Fitting an antibody to a MafI family immunity protein

How does an antibody grip a surface where greasy side chains lie among acids and amides? Covering the hydrophobic parts releases water, but burying a neighboring carboxylate is costly unless it finds a new polar partner. That is the problem posed by a mostly helical site on a MafI family immunity protein from Xanthomonas.

The target sequence, possibly one domain of the protein: MSEVNKTFAKVIANFCNFLEFSDAKVVDQDAAVQMMEQLAFELQELPDIERVLLCSDLVSESLNYEGEVADFVKNLPSSLGLNE

The starting antibody Fv: VH: QVQLVQSGAEVKKPGASVKVSCKASGYNFNILVISWVRQAPGQGIEWMGWIEAHKGKTNYAQKVQGRVTMTTDRSTSTAYMDLRSLRSDDTAVYYCARESNLGGYFSLGPLGLPVWGQGTTVTVSS VL: DVVMTQSPLSLPVTLGQPASISCRSSQSLVDSRGINLLNWFQQRPGQSPRRLIYKASNRASGVPDRFSGSGSGTDFTLKISRVEAEDVGFYYCMQDLQLPFTFGGGTKVEIK

In silico complex, binder last:
């Protein structure tokens, strides 16, 4: 498993966590959704093999979190429309 | 912020067709999902379908299936709704509205149609 | 199709007093994560609808805090804590859990 792919999963998870869990006073929720839509669009353009590998790395990355945040990261493949 | 500007009012006879445009600005058009809804005079709001701007994938409400075609022109950032075989009960204000195509599993989607066009009045009368 | 039923159909209110609008769905609006996919819109006279509340209780950006949403499952409420003159118009609930998206019949709020 590529170190680059693991790093991308960490970066994606960290940015998504920031967008999802920030207080509305820090990040406007409509703006957060717009950024997440753009992220989902770009990731859905990945070749199938790379997209599957990213999804696996995101699920693995969820083990580095606890509670609600871990559940959110674990389900990022589904939430970003990558499971197809 | 995304803005949606629609084409002007139309008057049509029964049996004709109408094509309403919805020009988007202030956002990357390719990542938009555009819903079309309509509101008949003195009546509620009816969802007609949506189109993904990038792939052109559509989903039409059963009630208008077979009479509606939704398309996009990515070079002009414009979505279109073409309704054929018009009847008097198609008289309504037609709106485009953006929606999220994110999975509904998390708090970031769906968004409940956050941005609407100004509406296009279509009158079908003999 | 999910049927959305609003009450009352007409709601005359006194300025400065609270108002409450009910929306009931024919089936649960709870998604697989336990989120209620119920939204509220305001339509002022001559204008397009404006999102007020999404996911049952979240105020949209720019919506005054006198508006609040509550409820779960099949029963939802929009409240205006102190009605102002600018709140006149129609209010609609909408579900976006499943296609086709469906709206309530609307509630007309007017100053008596």
């Amino acid at each position: 498993m590529s170190e680059v792919n693991k790093t991308f999963a960490k970066v994606i998870a960290n940015f998504c966590n920031f967008l999802e869990f920030s207080d509305a006073k820090v990040v406007d929720q409509d703006a957060a959704v717009q950024m997440m839509e753009q992220l989902a669009f770009e990731l859905q353009e990945l070749p199938d093999i790379e997209r599957v590998l990213l999804c696996s790395d995101l699920v693995s990355e969820s083990l580095n979190y606890e509670g609600e945040v871990a559940d959110f990261v674990k389900n990022l493949p589904s939430s970003l429309g990558l499971n197809e | 912020q995304v803005q949606l500007v629609q084409s002007g009012a139309e008057v049509k006879k029964p049996g004709a067709s109408v094509k309403v445009s919805c020009k988007a600005s202030g956002y990357n058009f390719n990542i938009l999902v555009i819903s079309w809804v309509r509101q008949a005079p003195g009546q509620g709001i009816e969802w007609m379908g949506w189109i993904e701007a990038h792939k052109g994938k559509t989903n039409y409400a059963q009630k208008v299936q077979g009479r509606v075609t939704m398309t996009t022109d990515r070079s002009t950032s414009t979505a279109y709704m073409d309704l054929r075989s018009l009847r008097s009960d198609d008289t309504a204000v037609y709106y485009c509205a953006r929606e999220s195509n994110l999975g509904g599993y998390f708090s970031l989607g769906p968004l409940g149609l956050p941005v609407w066009g100004q509406g296009t009045t279509v009158t079908v009368s003999s | 199709d999910v049927v959305m039923t609003q009450s009352p159909l007409s709601l005359p209110v006194t300025l400065g007093q609270p108002a409450s609008i009910s929306c009931r769905s024919s089936q649960s609006l709870v998604d697989s994560r336990g989120i209620n996919l119920l939204n509220w819109f305001q339509q002022r006279p001559g204008q397009s609808p404006r999102r007020l509340i999404y996911k049952a209780s979240n105020r949209a950006s720019g919506v005054p805090d006198r508006f609040s949403g509550s409820g779960s499952g099949t029963d939802f409420t929009l409240k205006i804590s102190r009605v102002e003159a600018e709140d006149v118009g129609f209010y609609y609930c909408m579900q976006d859990l499943q296609l086709p998206f469906t709206f309530g019949g609307g509630t007309k709020v007017e100053i008596k």

Every structure here is a model, and every binding outcome is a prediction drawn from those models. Numbering runs sequentially along each chain, without a standard antibody scheme. Each variant is built on the working design, the best so far, and compared with it.

We begin with heavy-chain p.Leu108Pro, in CDR-H3, where the leucine rests against the target's Ala32, Val33 and Met36. Predicted binding stays level. Proline keeps only Val33, while light-chain Arg33 gains a salt bridge to target Glu20 that may offset the loss. The starting design stays.

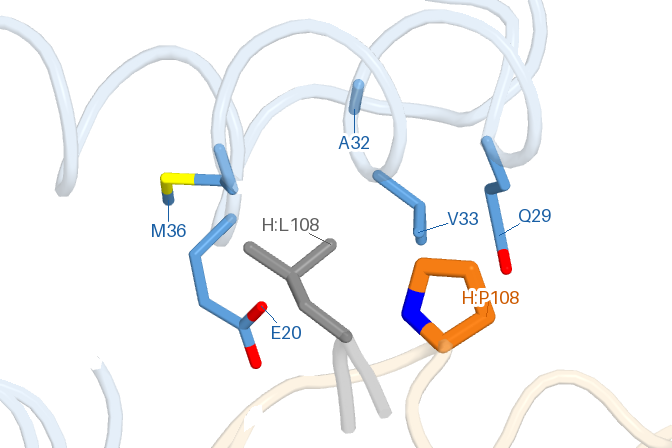
Heavy-chain p.Leu108Pro near target Ala32, Val33 and Met36, with the old side chain gray, the new one orange and target residues blue. Here and below, any dashes link polar atoms that lie close in one sampled model; only those that persist from model to model count as bonds in the text.

Heavy-chain p.Leu111Thr replaces another CDR-H3 leucine, this one lying against target Val33. The modeled binder holds the target just as firmly. Threonine only grazes Val33, and heavy-chain Phe106 picks up target Leu80. The leucine is retained, though its contact seems dispensable.

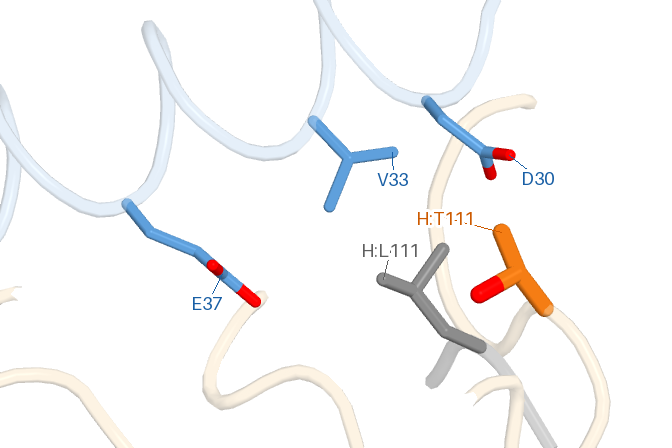
Heavy-chain p.Leu111Thr beside target Asp30, Val33 and Glu37.

Heavy-chain p.Tyr105Lys + p.Leu111Thr pairs that substitution with the removal of a CDR-H3 tyrosine touching target Asn75. The variant is predicted to perform on par with the working design. Lysine lies against target Ser79 and threonine skims Asp30 and Val33, suggesting that neither original side chain is essential. Neither substitution is kept.

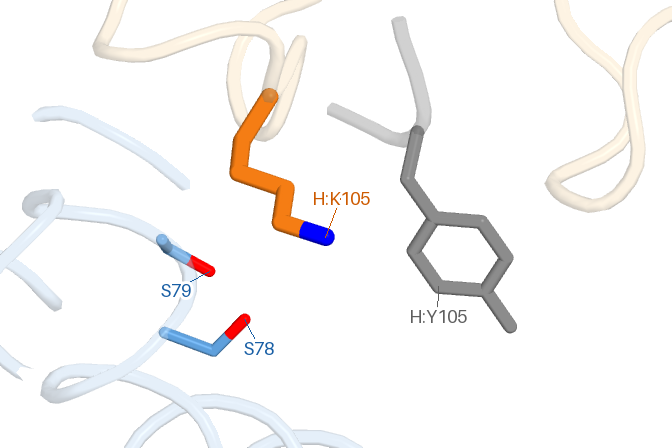
Heavy-chain p.Tyr105Lys near target Ser78 and Ser79, with the old binder overlaid on the new pose.

Light-chain p.Asn58Tyr alters a CDR-L2 asparagine that just reaches target Gln29. Predicted affinity increases. Tyrosine settles against both Ala24 and Gln29, probably because its broad ring covers surface that the short amide could not. Elsewhere, heavy-chain Phe106 gains target Leu80 and heavy-chain Leu102 loses Met36. This becomes the working design.

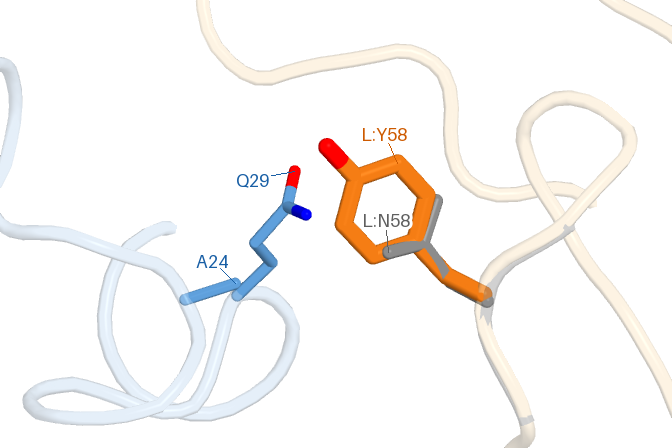
Light-chain p.Asn58Tyr with target Ala24 and Gln29, the old binder superimposed on the new pose.

In heavy-chain p.Ile31Pro + p.Leu102Tyr, the CDR-H1 isoleucine starts out against the target's Glu37, Gln38 and Phe41, and the CDR-H3 leucine against Glu37. The variant is expected to bind about as well as the working design. Both replacements keep the same partners, so the larger ring at 102 apparently finds nothing extra. The pair is set aside.

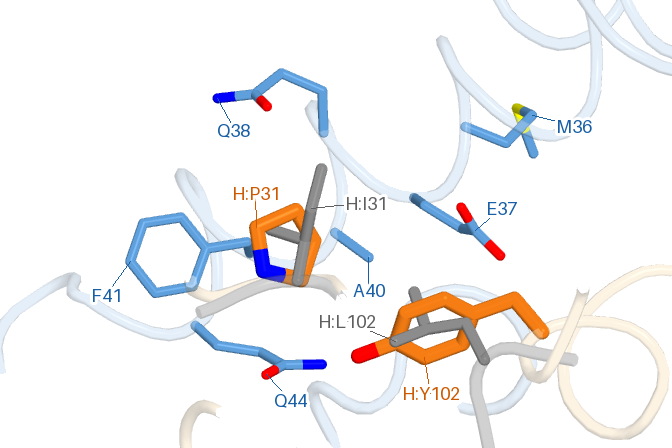
Heavy-chain p.Ile31Pro + p.Leu102Tyr near target Glu37, Gln38 and Phe41.

Heavy-chain p.Glu99Asn + p.Gly103Pro + p.Leu108Phe changes three CDR-H3 residues. Glu99 brushes target Glu37, Gly103 has no stable partner, and Leu108 now touches Glu20, Ala32 and Val33. The model expects greatly improved binding.

Phenylalanine spreads across the target's Leu19, Glu20, Gln29, Ala32, Val33 and Met36, and proline meets Leu80 and Gly81. Asparagine remains marginal, but removes a negative charge near Glu37. Fuller packing, a stiffer loop and less repulsion could all contribute, and this variant cannot separate them. All three are carried forward.

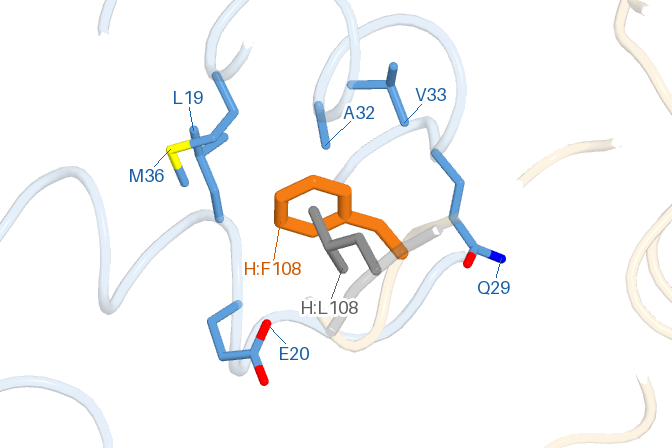
Heavy-chain p.Leu108Phe among target Leu19, Glu20, Gln29, Ala32, Val33 and Met36.

Heavy-chain p.Lys55His + light-chain p.Leu99Phe changes residues in CDR-H2 and CDR-L3 that make no lasting contact with the target. Computed binding stays level. The replacements make none either, which probably explains the indifference, and they are dropped.

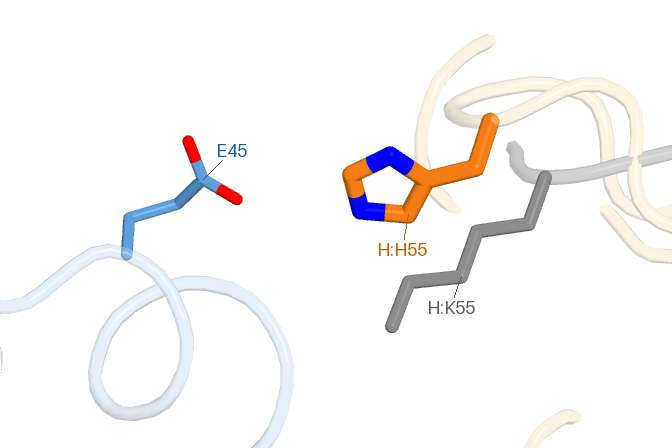
Heavy-chain p.Lys55His with target Glu45.

Heavy-chain p.Gly104Leu adds a side chain where CDR-H3 forms a backbone-to-backbone hydrogen bond with target Ser79. The binder is predicted to hold the target far less firmly. That bond disappears, leucine hardly reaches Ser79, and neighboring Pro103 loses target Leu80. Glycine probably permits a close approach or backbone shape that leucine cannot, and it stays.

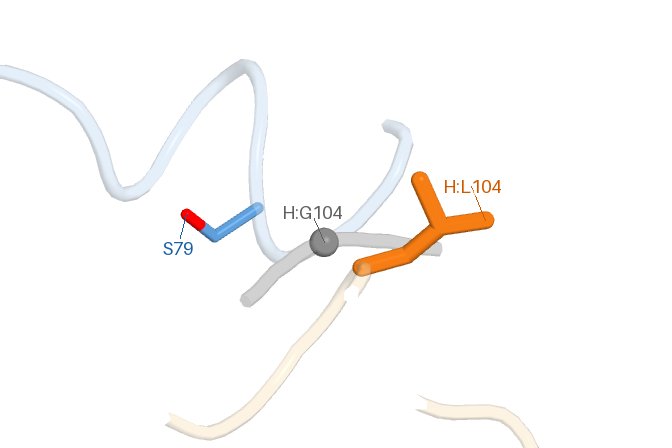
Heavy-chain p.Gly104Leu beside target Ser79.

Light-chain p.Tyr54Arg replaces a framework tyrosine lying against target Gln29. In the model, this variant performs worse than the working design. Arginine forms a salt bridge with target Asp30, but the Gln29 packing goes. The heavy chain gains some contacts and loses others, including Asn101's backbone hydrogen bond to target Glu37 and Leu102's contact with Val33. Here the new charge pair apparently does not cover the losses, and tyrosine remains.

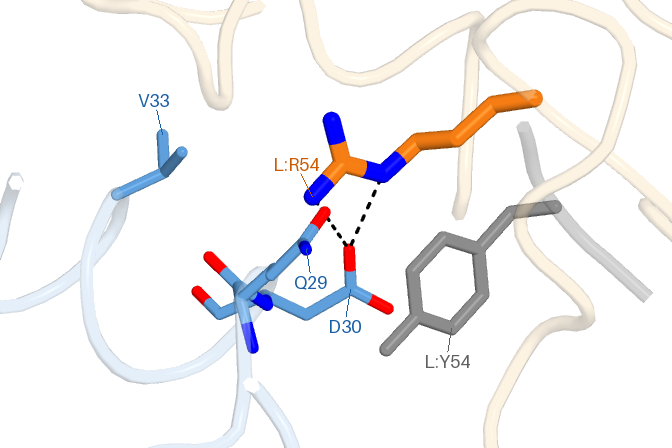
Light-chain p.Tyr54Arg near target Gln29, Asp30 and Val33.

Heavy-chain p.Phe106Leu + p.Gly109Arg alters a CDR-H3 ring nestled against the target's Met36, Phe72 and Ser79, and a glycine at the edge of Val33. Affinity is predicted to decrease sharply. Leucine finds no consistent partner, arginine merely brushes Glu20 and Gln29, and heavy-chain Pro103 leaves Leu80 and Gly81. Either the missing ring or the added bulk could be responsible, and both changes are discarded.

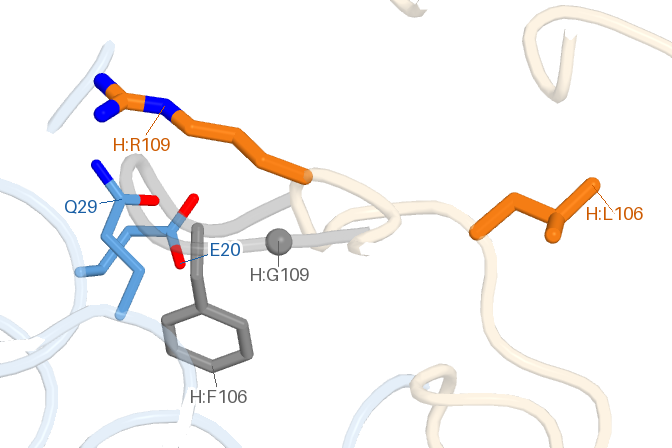
Heavy-chain p.Phe106Leu + p.Gly109Arg with target Glu20 and Gln29, the old binder overlaid on the new pose.

Heavy-chain p.Tyr27His + light-chain p.Lys55His changes two hydrogen bonders. The CDR-H1 tyrosine lies against target Gln34 and bonds to its backbone and to Glu37, while the CDR-L2 lysine bonds to Gln29. The variant is expected to bind much less avidly. Heavy-chain His27 makes no steady contact and light-chain His55 only skims Gln29. Histidine may be too short for either job, though the blame cannot be divided. The working design stands.

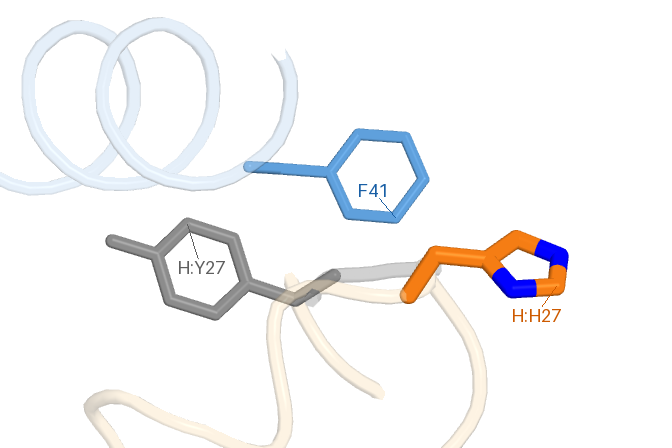
Heavy-chain p.Tyr27His near target Phe41, with the old binder superimposed on the new pose.

Heavy-chain p.Phe106Asn changes only the ring that touches target Met36, Phe72 and Ser79. The model expects greatly diminished binding. Asparagine retains just Ser79, and the backbone bond from heavy-chain Gly104 is lost, although heavy-chain Phe108 now reaches Phe72. Together with the leucine variant, this suggests that a large aromatic group both covers the patch and braces the loop. Phenylalanine stays.

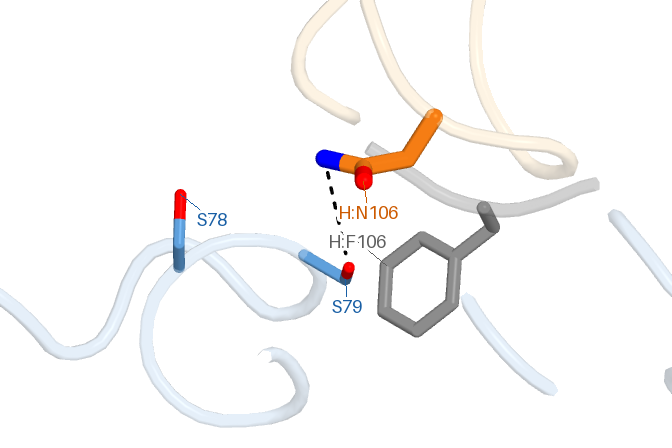
Heavy-chain p.Phe106Asn near target Ser78 and Ser79, with the old binder overlaid on the new pose.

Heavy-chain p.Phe108Leu restores the original residue in place of the ring spanning target Leu19, Glu20, Gln29, Ala32, Val33 and Met36. Predicted binding drops. Leucine no longer reaches Leu19, Gln29 or Met36, and other CDR-H3 contacts loosen. This isolates phenylalanine as a contributor to the earlier triple substitution, probably through coverage that neither leucine nor proline provides. The ring is retained.

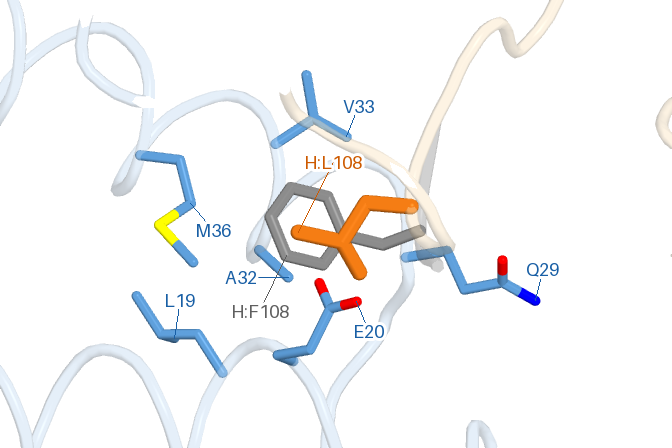
Heavy-chain p.Phe108Leu among target Leu19, Glu20, Gln29, Ala32, Val33 and Met36.

Heavy-chain p.Tyr105Pro + light-chain p.Phe101Tyr involves a tyrosine that now only grazes target Ser79 and a CDR-L3 phenylalanine with no stable target contact. The modeled binder holds the target more firmly. The contacts are essentially unchanged and do not explain why. Proline might steady CDR-H3, or the new hydroxyl might help within the antibody. Both join the working design.

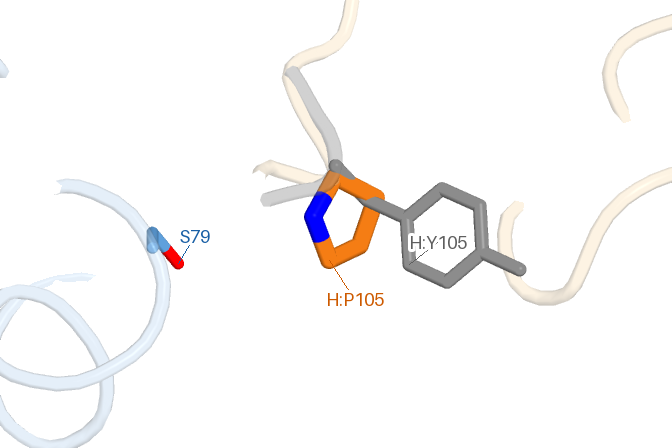
Heavy-chain p.Tyr105Pro beside target Ser79.

Heavy-chain p.Tyr27Gly removes the side chain that rests on target Gln34 and hydrogen bonds to its backbone and to Glu37. The variant is predicted to perform worse than the working design. Glycine loses these contacts, and a new bond from heavy-chain Asn28 to target Gln38 apparently cannot compensate. As the histidine variant hinted, tyrosine's reach and hydroxyl seem to matter, and it is kept.

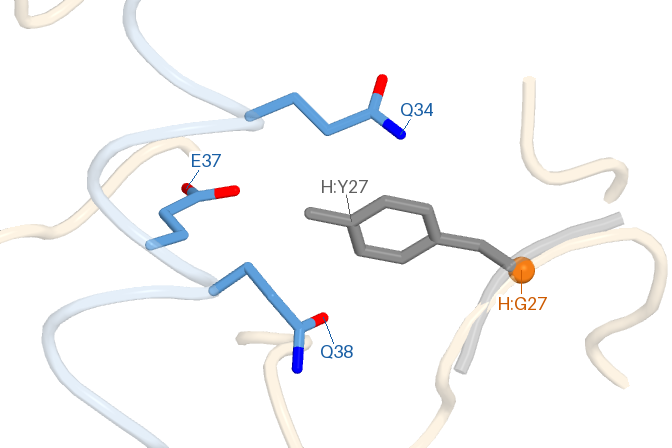
Heavy-chain p.Tyr27Gly with target Gln34, Glu37 and Gln38.

In heavy-chain p.Ile31Lys + p.Ser100Asp + p.Pro105Thr, the isoleucine touches target Glu37, Gln38 and Phe41, the serine lightly meets Val33 and Glu37, and the proline skims Ser79. Computed affinity decreases steeply. The model cannot place this variant reliably, so its contacts are unknown. An acid beside Glu37, a charge against Phe41 and a looser loop are all plausible liabilities. None of the substitutions is adopted.

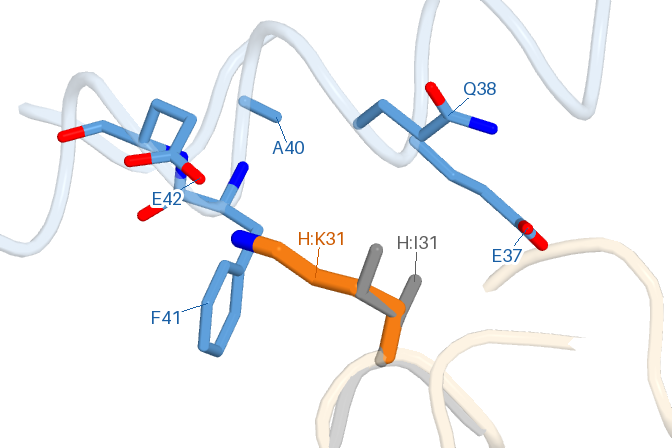
Heavy-chain p.Ile31Lys near target Glu37, Gln38 and Phe41, with the variant laid onto the earlier design's pose.

Light-chain p.Tyr54Arg returns, again replacing the tyrosine against target Gln29, now with heavy-chain Pro105 and light-chain Tyr101 present. The variant is predicted to bind more avidly than the working design. Arginine again pairs with Asp30, but this time it also lies along Gln29 and bonds to its backbone. Light-chain Tyr58 trades target Ala24 for a hydrogen bond to Asp28. The intervening substitutions may let arginine serve both partners, though how is unclear. It is kept.

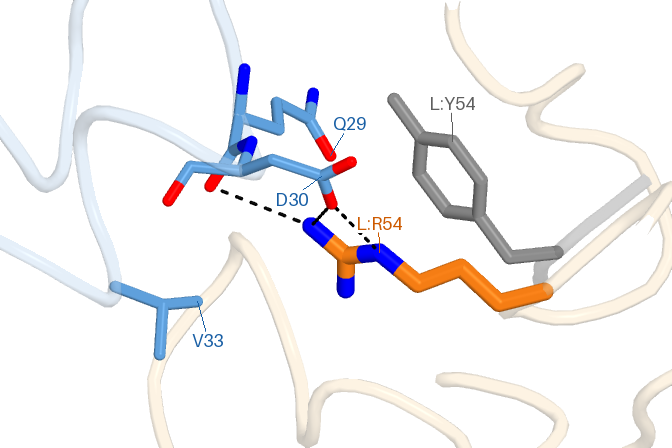
Light-chain p.Tyr54Arg with target Gln29, Asp30 and Val33.

That variant is the best overall, with a confidently modeled interface and far better predicted binding than the start. It carries heavy-chain p.Glu99Asn + p.Gly103Pro + p.Tyr105Pro + p.Leu108Phe and light-chain p.Tyr54Arg + p.Asn58Tyr + p.Phe101Tyr.

The final sequence: VH: QVQLVQSGAEVKKPGASVKVSCKASGYNFNILVISWVRQAPGQGIEWMGWIEAHKGKTNYAQKVQGRVTMTTDRSTSTAYMDLRSLRSDDTAVYYCARNSNLPGPFSFGPLGLPVWGQGTTVTVSS VL: DVVMTQSPLSLPVTLGQPASISCRSSQSLVDSRGINLLNWFQQRPGQSPRRLIRKASYRASGVPDRFSGSGSGTDFTLKISRVEAEDVGFYYCMQDLQLPYTFGGGTKVEIK

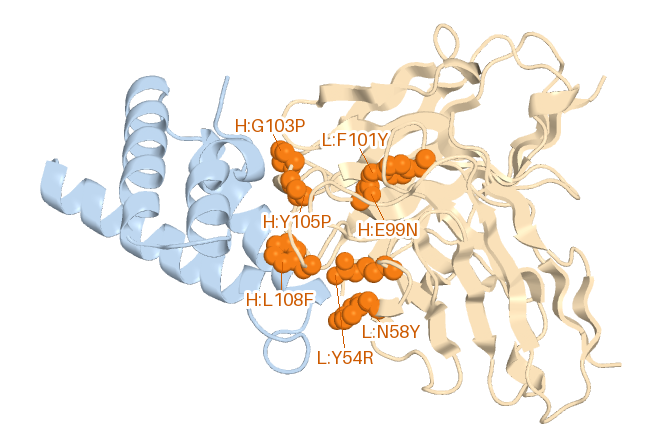
The whole final complex, with the target pale blue, the binder pale orange and side chains that differ from the start shown as orange spheres.

For this target, the predictions favor an aromatic CDR-H3 surrounded by polar partners. Heavy-chain Phe106 covers the target's Met36 and Phe72, Phe108 covers Leu19, Ala32 and Val33, and Gly104 lets the backbone meet Ser79. Prolines at heavy-chain 103 and 105 fit well, though neither was introduced alone.

Around that core, target Glu37 is met by heavy-chain Tyr27, Arg98 and Ser100, Glu20 by light-chain Arg33, and Asp30 by light-chain Arg51. Target Gln29 takes a tyrosine ring at light-chain 58 and a hydrogen bond from light-chain Lys55. Arginine at light-chain 54 is favored only in the setting where it engages both Gln29 and Asp30.

The predictions argue against shrinking heavy-chain 27, 106 or 108, against bulk at 104 and, less certainly, against adding an acid near target Glu37. They favor a new salt bridge when the packing around it survives.